Sequence changes in a minibinder against nicotine blue oxidoreductase

The target is nicotine blue oxidoreductase from Paracoccaceae, possibly a single domain of the protein. The site combines helical surface, neighbouring loops and the start of the chain.

Target sequence: MTTIVLLAAGASRRFGSTCKLQAPYWGKPLIRHAAQAILATGLPALAVTADPAVENLLPEFRIVRSIGPQSQSLRAGLGAVDDDRALVVLGDMPHVNAALLLRLAAAPAPAAASDGDRITPPASLPRSMFADIARLSGDQGAGAVLRTRPDLHRVHVDTWLLRDVDRPDDLY

Starting binder, 66 residues: MKEKELKYLKEIYKHAEERLDRLIKVYEEAVKEGDKQKAKWTYEMIESLLAKMEKLKKEIEELEKQ

Structure prediction before any mutation:
């Protein structure tokens, strides 16, 4: 079975002093969009965050606490997965939906969402990749390893589904 | 096979029970602290989850009858 890993620990350096994941986006906190898509799959899930305000927005989730860049959050999240596969979801991608996540979970692993231009989470990782992912550093994400895989299954989606929110202007 | 589907659905139901337990704890803490907004929000999540769990339980029971 697949465990979903929600990465919700990213620093909001381009958002000033406030975490972007709490910012209103289309009538609810940004993080709640990704969280609700995950919950709609019914698959087991955990969330990686050290921010109590973000944790308070995720009462359904098992919380793995991690401080540091995305690579450390990813390492911490994968370390808590007991299943043969992990499905990595970024908390700042509000348009990812349950249908996409279920397609990725059903595809041969590794699998990743792609809009033709990029390979990015959401991505399904077989356990055999966890060590390679654990060697990432700084703000590197799973894409760095996925792009090197000739066996990567690409799940094509509209670019809109992969839109992320990095700056206050993206909230509009 | 139906046997694999039944095992899968039972695992999904188990995970839903774990989520329900977490939500109930958060709800009880919110009531104890007097946080009415969080208690209402969490109560609505519990109701939604229970409805989903009831549908899933009926699906499991129907497969077991076959």
């Amino acid at each position: 079975m697949t465990t979903i890993v929600l990465l919700a620990a990213g620093a909001s350096r381009r958002f000033g002093s406030t975490c972007k994941l709490q910012a209103p986006y289309w009538g609810k906190p940004l993080i709640r969009h990704a969280a609700q898509a995950i919950l709609a799959t019914g698959l087991p899930a955990l969330a990686v965050t050290a921010d109590p305000a973000v944790e308070n927005l995720l009462p359904e989730f098992r919380i793995v606490r991690s401080i540091g860049p995305q690579s450390q959050s990813l390492r911490a999240g994968l370390g808590a997965v007991d299943d043969d596969r992990a499905l990595v979801v970024l908390g700042d991608m509000p348009h990812v939906n349950a249908a996409l996540l279920l397609r990725l979970a059903a595809a041969p692993a590794p699998a990743a969402a792609s809009d033709g231009d990029r390979i990015t989470p959401p991505a399904s990782l077989p356990r055999s990749m966890f060590a390679d992912i654990a060697r990432l550093s700084g703000d590197q994400g799973a894409g760095a390893v996925l792009r090197t895989r000739p066996d990567l299954h690409r799940v094509h989606v509209d670019t809109w589904l992969l839109r992320d929110v990095d700056r206050p202007d993206d909230l509009y | 096979m139906k046997e694999k589907e039944l095992k899968y659905l039972k695992e999904i139901y188990k995970h839903a029970e774990e989520r329900l337990d977490r939500l109930i704890k958060v709800y009880e803490e919110a009531v104890k602290e007097g946080d009415k907004q969080k208690a209402k929000w969490t109560y609505e999540m519990i109701e939604s989850l229970l409805a989903k769990m009831e549908k899933l339980k009926k699906e499991i029971e129907e497969l077991e009858k076959q």

All structures and binding outcomes here are computational predictions, not measurements. Each round changes the reference, the best binder so far.

Initially, the binder's first helix runs from Tyr8, against target Met1, to Val26, against target Pro59. Its second helix contributes Trp41, against target Arg32, Leu57 and Pro59, and Met45, against target Pro59 and Glu60.

In round 1, p.Glu11Lys/p.Arg19Val/p.Leu50Ile/p.Lys57Ala is predicted to bind much more weakly. In the reference, Arg19 rests on target Leu39 and hydrogen-bonds to the target Leu43 backbone, a bond that valine's side chain cannot make. The charge also reverses at position 11, beside target Met1, while positions 50 and 57 lack steady contacts. The variant has no reliable pose.

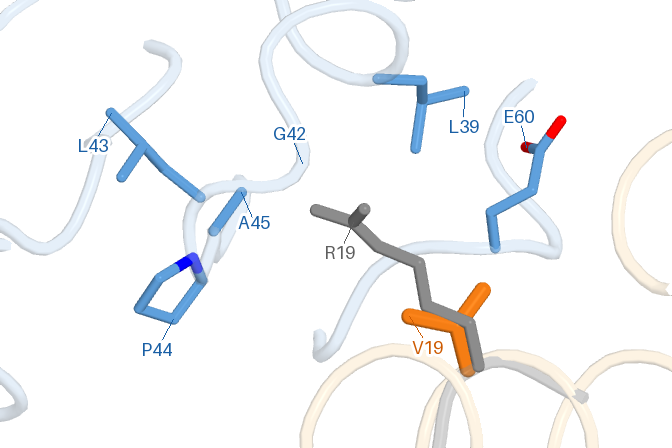
Overlay of p.Arg19Val near target Leu39 and Leu43, with the old side chain gray, the new one orange and target residues blue. Dashes in these pictures mark polar contacts in a single prediction; the text follows the consensus of the predictions, so the two can differ.

Round 2 tests p.Tyr8Trp/p.Arg22Ile/p.Lys38Asn, which is predicted to be strongly deleterious. Isoleucine cannot reproduce the hydrogen bond from Arg22 to the target Glu60 backbone, and has less reach toward target Phe61 and Arg62. A larger ring against target Met1 may also matter, whereas Lys38 only grazes target Asn56. The new contacts are unresolved.

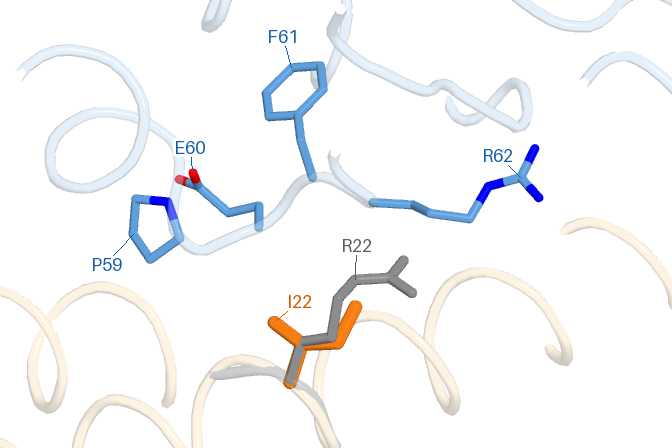
Overlay of p.Arg22Ile beside target Glu60, Phe61 and Arg62.

For p.Arg22Glu/p.Leu23Thr/p.Met45Lys, in round 3, much weaker binding is predicted. Glu22 would bring a negative charge near target Glu60, and both Leu23 and Met45 give up hydrophobic side chains that cover target Pro59 and Glu60. Without a dependable pose, these explanations remain inferences.

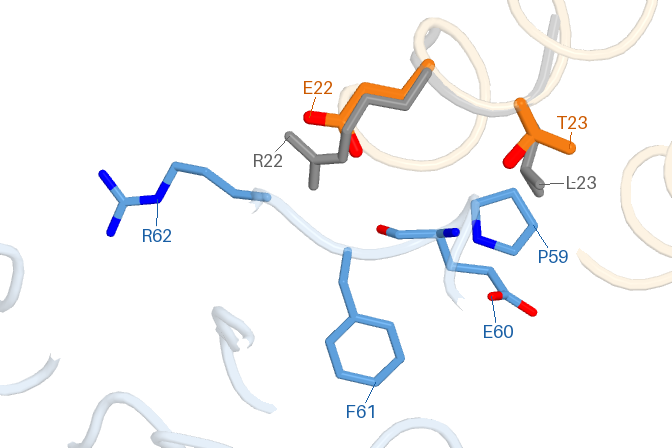
Overlay of p.Arg22Glu/p.Leu23Thr near target Pro59 and Glu60.

The round 4 variant, p.Ile12Ser/p.Arg19Leu/p.Lys38Tyr, is predicted to bind more weakly. Serine offers little of the surface that Ile12 lays against target Met1, Gly42 and Leu43. Leu19 is hydrophobic enough for target Leu39 but has no side-chain donor for the nearby backbone. Its placement is uncertain.

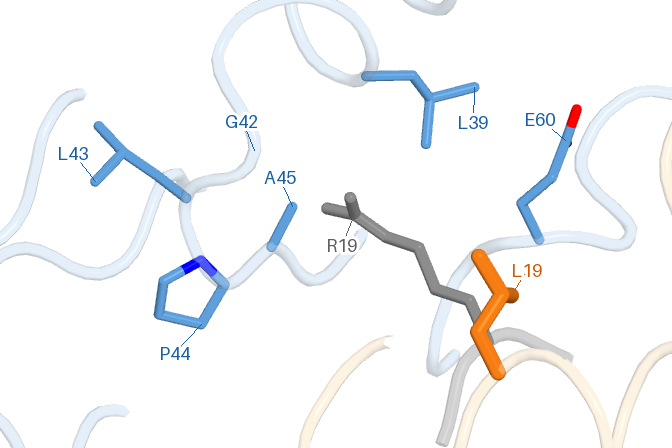
Overlay of p.Arg19Leu near target Leu39 and Leu43.

In round 5, p.Ile12Asn/p.Lys40Gly/p.Glu44Lys/p.Met45Asp is predicted to be deleterious. Position 12 again turns polar beside a largely nonpolar patch, and aspartate replaces the methionine on target Pro59 and Glu60. Positions 40 and 44 have no steady contacts, although glycine could destabilize the second helix. No clear pose emerges to separate these effects.

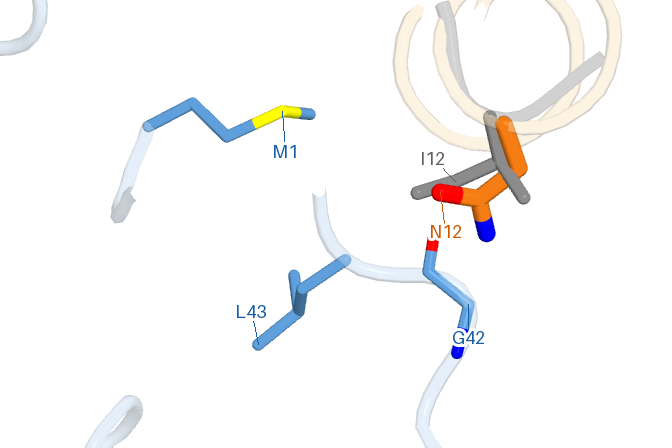
Overlay of p.Ile12Asn beside target Met1, Gly42 and Leu43.

Round 6 introduces p.His15Tyr/p.Arg19Tyr/p.Arg22Glu/p.Lys38Arg, and binding is predicted to be far weaker. Tyrosines replace His15, which lies on target Pro44, and Arg19. Both arginines that bond to the target backbone are thus removed together, a plausible cause, though the variant cannot be placed with confidence.

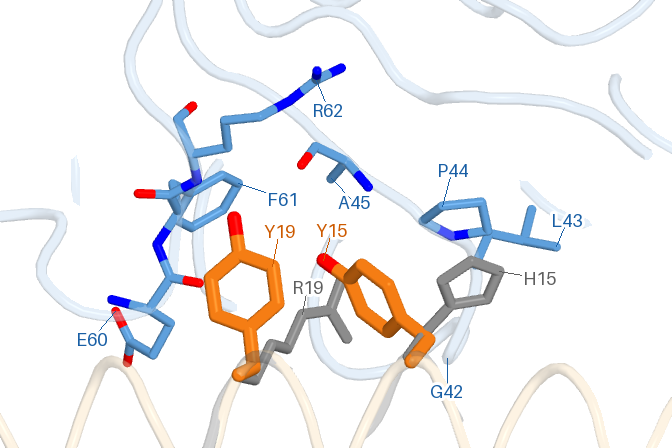
Overlay of p.Arg19Tyr/p.His15Tyr near target Leu43, Pro44 and Glu60.

The changes of round 7, p.His15Tyr/p.Arg19Met/p.Leu23Asn/p.Val26Trp, are predicted to be highly deleterious. Methionine keeps much of arginine's length without its hydrogen-bond donors. Around target Pro59, Asn23 reduces nonpolar surface and Trp26 may be too bulky. The binding geometry is undetermined.

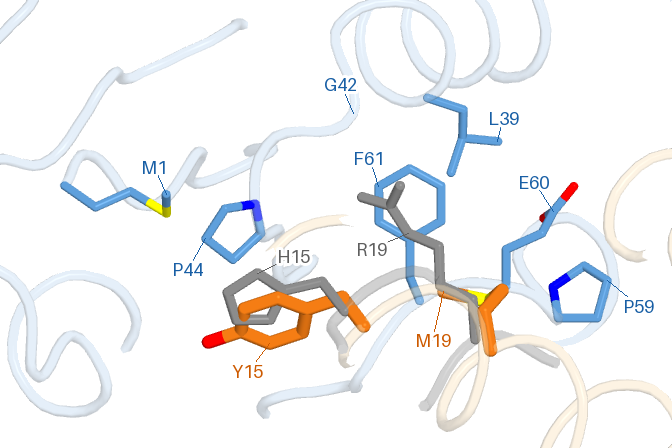
Overlay of p.Arg19Met/p.His15Tyr near target Leu39, Pro44 and Glu60.

In round 8, p.Ile12Leu/p.Met45Asp/p.Ser48Thr is predicted to bind much more tightly and becomes the reference. Where Met45 lay on target Pro59 and Glu60, Asp45 forms a salt bridge with target Arg32 and contacts target Gln36 and Leu39. Ser48 had no steady partner, but Thr48 hydrogen-bonds to target Gln36 and sits against target Ala40. Leu12 meets target Pro44 instead of Met1, Gly42 and Leu43.

Unchanged binder residues shift too: Leu23 gains target Leu39, Glu11 leaves target Met1, and Arg22 trades target Phe61 and Arg62 for Pro59 and Glu60. The new polar pairings probably help anchor the second helix, but no single change can be credited. Asp45 was also present in round 5, so its value may depend on the accompanying changes.

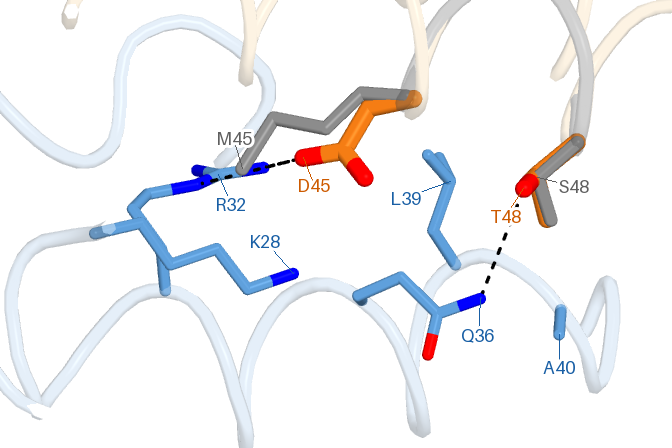
The changes p.Met45Asp/p.Ser48Thr near target Arg32, Gln36 and Ala40, with the old binder overlaid.

Against this reference, p.Tyr8Gln/p.Arg22Glu/p.Val26Thr/p.Leu49Phe in round 9 is predicted to bind far more weakly. More polar side chains replace Tyr8 on target Met1 and Val26 on target Pro59. Glu22 again risks repelling target Glu60, and Phe49 may crowd target Leu39, which Leu49 touches. No convincing pose is available to check this.

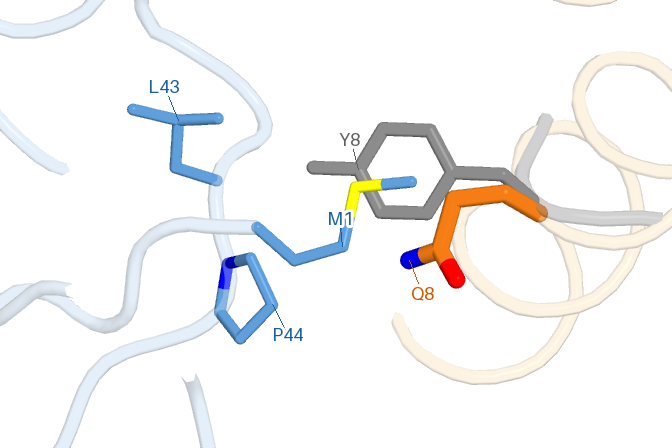
Overlay of p.Tyr8Gln near target Met1.

Round 10, p.Arg19Asn/p.Arg22Lys/p.Leu23Ala, brings a large predicted loss of binding, with no settled pose. Asparagine is probably too short to bond to the target Leu43 backbone, and alanine removes most of Leu23's surface against target Leu39 and Glu60. Lys22 preserves the positive charge near target Glu60.

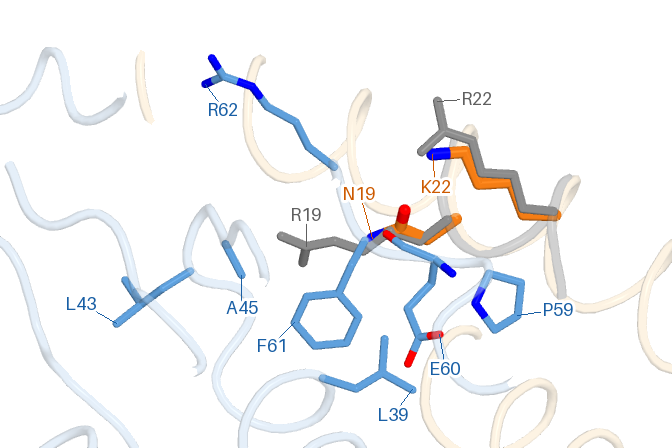
Overlay of p.Arg19Asn/p.Arg22Lys near target Leu43, Pro59 and Glu60.

In round 11, p.His15Arg/p.Gln37Leu/p.Trp41Phe/p.Lys52Val is predicted to be severely deleterious. Trp41 spans target Lys28, Pro29, Arg32 and Leu57, a surface that phenylalanine would cover less fully. Leu37 and Val52 cannot make the side-chain hydrogen bonds that Gln37 and Lys52 donate to the target backbone at Gly27 and Thr41, respectively. The resulting interface is uncertain.

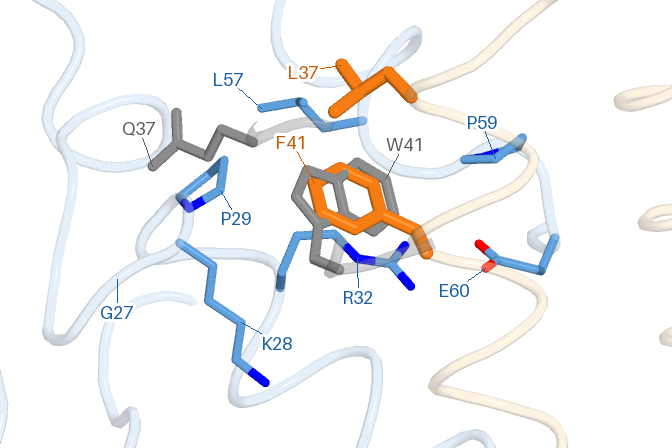
The changes p.Trp41Phe/p.Gln37Leu near target Gly27, Pro29 and Arg32.

Much weaker binding is predicted for p.Tyr8Phe/p.Arg19Met/p.Lys38Ala/p.Lys52Ile in round 12. Phe8 keeps a ring for target Met1, and Lys38 is peripheral. Suspicion therefore falls on positions 19 and 52, where nonpolar residues replace the donors to target Leu43 and Thr41, although no trustworthy pose supports this.

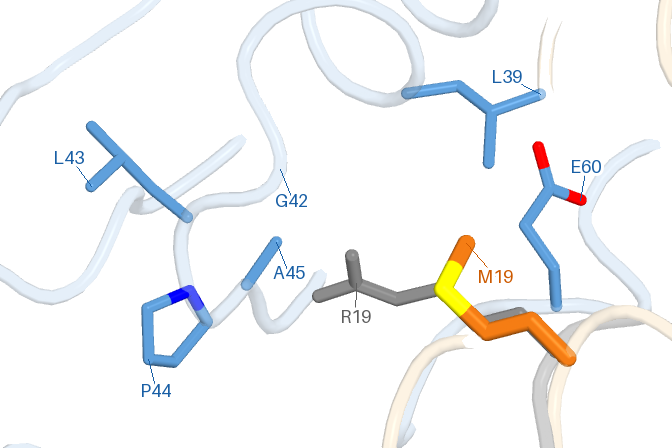
Overlay of p.Arg19Met near target Leu39, Leu43 and Glu60.

Round 13 combines p.Arg22Tyr/p.Thr48Gly/p.Lys52Gln and is predicted to be strongly deleterious, leaving the pose undefined. Glycine removes the side chain that engages target Gln36 and Ala40, and may loosen the helix. Gln52 can donate a hydrogen bond but is shorter than lysine, and Tyr22 removes the charge beside target Glu60.

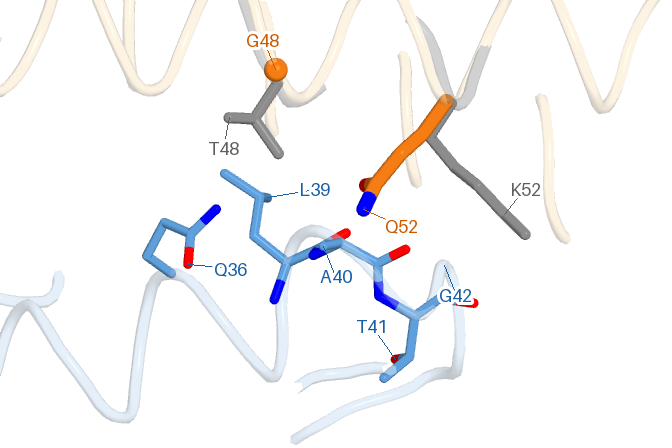
Overlay of p.Lys52Gln/p.Thr48Gly near target Gln36, Ala40 and Thr41.

With p.Val26Leu/p.Asp45Phe/p.Thr48Tyr/p.Lys52Thr, round 14 is predicted to bind much more weakly. Phe45 cannot form the salt bridge to target Arg32, Tyr48 may be too large beside target Gln36 and Ala40, and Thr52 probably falls short of target Thr41. Leu26 adds bulk at target Pro59. None of the new residues is reliably positioned.

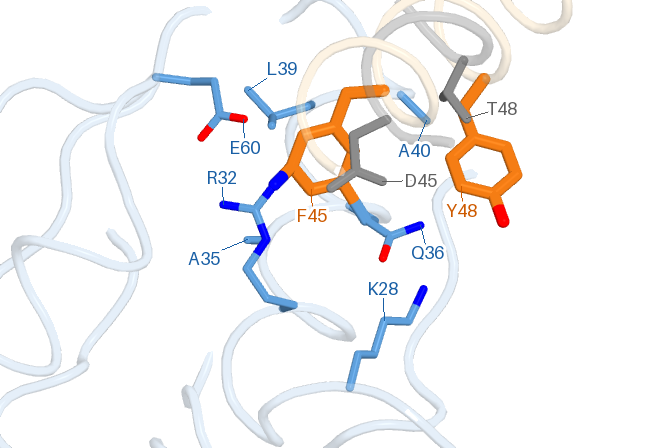
The changes p.Asp45Phe/p.Thr48Tyr near target Arg32, Gln36 and Ala40.

In round 15, p.His15Asn/p.Asp21Lys/p.Arg22Lys/p.Glu28Asp is predicted to be beneficial and is carried forward as the reference. Lys22 lies against target Pro59 and Glu60, as Arg22 did. Position 15 still only brushes target Pro44, and positions 21 and 28 have no steady partner before or after. The contacts do not explain the gain, but Lys22 is evidently tolerated, pointing to the other changes in round 10.

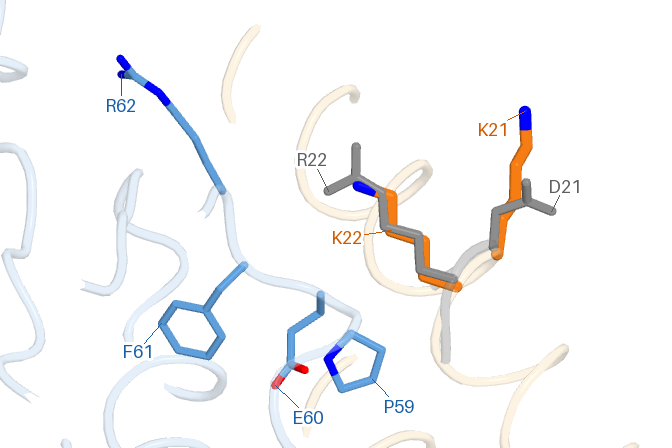
The changes p.Arg22Lys/p.Asp21Lys near target Pro59 and Glu60.

The round 16 variant, p.Glu11Lys/p.Arg19Asn/p.Glu44Asp, is predicted to bind far more weakly. Asn19 retains contact with target Glu60 but loses Arg19's hydrogen bond to the target Leu43 backbone. Position 11 stays clear of the target, and Asp44 gains only a marginal contact with target Gln36. The lost bond is the most visible explanation, though it is not tested alone.

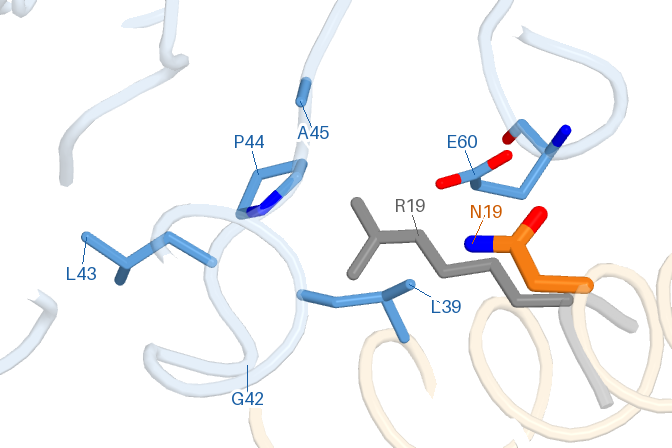
The change p.Arg19Asn near target Leu43 and Glu60.

In round 17, p.Val26Ile/p.Tyr27Phe/p.Glu44Asp is predicted to be highly deleterious, and yields no reliable pose. Of these positions, only Val26 steadily touches the target, at Pro59, and all the changes are conservative, so the contacts explain little. Asp44, shared with round 16, favors a helix less than glutamate does and could contribute to both results.

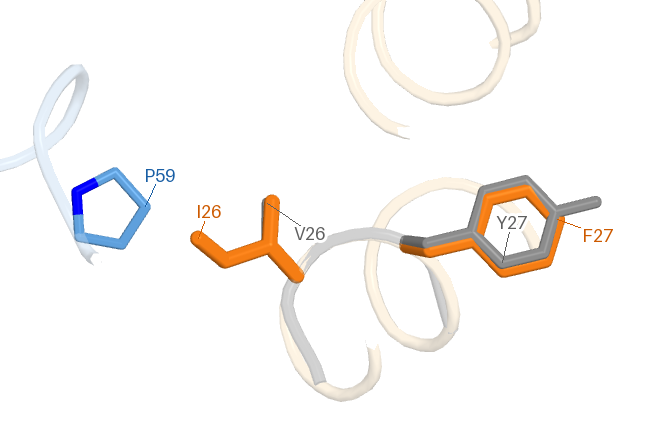
Overlay of p.Tyr27Phe/p.Val26Ile near target Pro59.

Round 18 applies p.Lys22Arg/p.Gln37Glu/p.Leu49Tyr, for which much weaker binding is predicted. Arginine was accommodated at position 22 in earlier references. Glu37 adds charge where Gln37 now only skims target Gly27, and Tyr49, like Phe49 in round 9, may crowd target Leu39. The pose is too uncertain to decide.

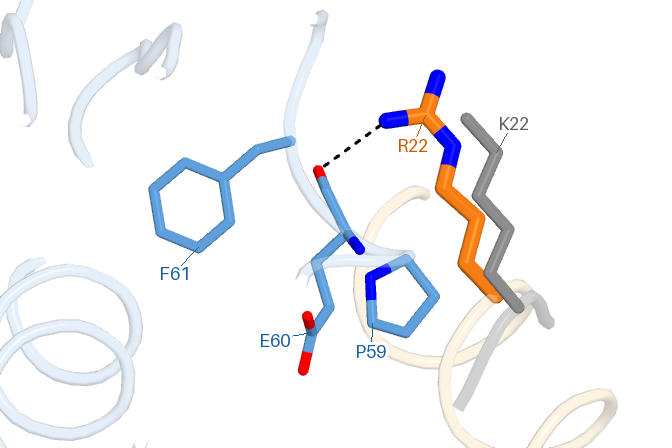
The change p.Lys22Arg near target Pro59, Glu60 and Phe61.

In round 19, p.Leu12Met/p.Arg19Gln/p.Gln37Tyr/p.Thr48Asn is predicted to bind far more weakly. Gln19 touches target Leu39 and Glu60 without bonding to the Leu43 backbone, Asn48 loses target Gln36 and Ala40, and Met12 moves from target Pro44 to Gly42. Binder Lys52 also loses its bond to target Thr41, and Leu23 and Asp45 leave target Leu39. Tyr37 gains target Pro24, Lys28 and Pro29, Trp41 reaches target Leu57, and Asp45 forms a salt bridge with target Lys28, but these additions apparently do not compensate.

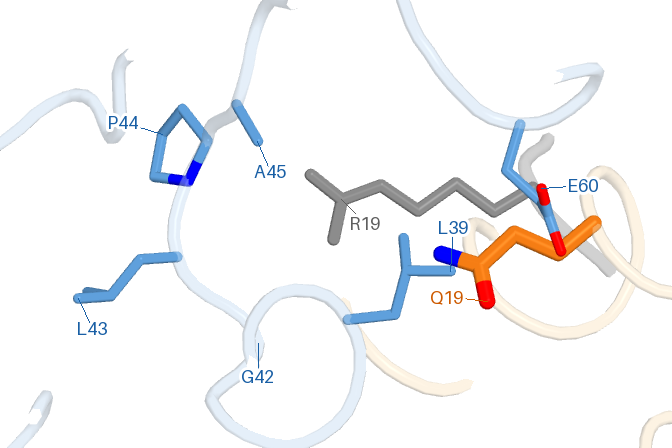
The change p.Arg19Gln near target Leu39, Leu43 and Glu60.

The best design is the round 15 variant, which retains the round 8 changes. It has a confidently modelled interface and is predicted to bind much more tightly than the starting binder.

Final sequence: MKEKELKYLKELYKNAEERLKKLIKVYDEAVKEGDKQKAKWTYEDIETLLAKMEKLKKEIEELEKQ

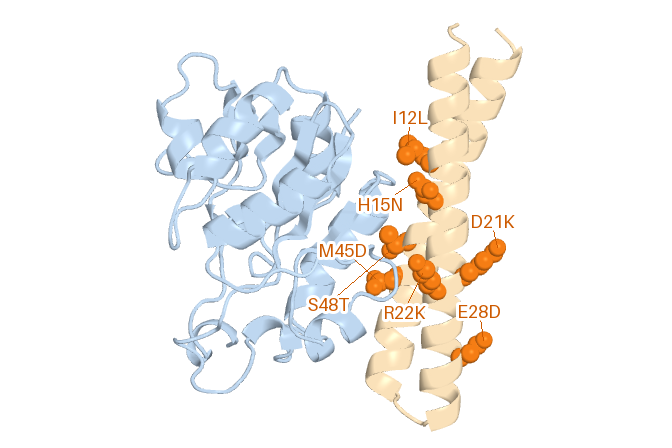
The final complex, with the target pale blue, the binder pale orange and side chains that differ from the start as orange spheres.

The predictions favor a binder that combines polar anchors with closely fitted nonpolar side chains, although changes were always tested in groups. On the second helix, Asp45 supplies a carboxylate for target Arg32, Thr48 a compact hydrogen-bonding group for target Gln36, and Trp41 a broad ring over target Lys28, Pro29 and Arg32. Long, positively charged donors at Arg19 and Lys52 reach the target backbone at Leu43 and Thr41, and every variant replacing either is predicted to bind more weakly. Position 22 suits lysine or arginine beside target Glu60.

The favored nonpolar contacts are Tyr8 on target Met1, Leu12 on target Pro44, Leu23 and Leu49 on target Leu39, and Val26 on target Pro59. The predictions argue against shorter or nonpolar residues at binder positions 19 and 52, glutamate at 22, small or polar residues at 12 and 23, added bulk at 26, and aromatic rings at 45, 48 and 49.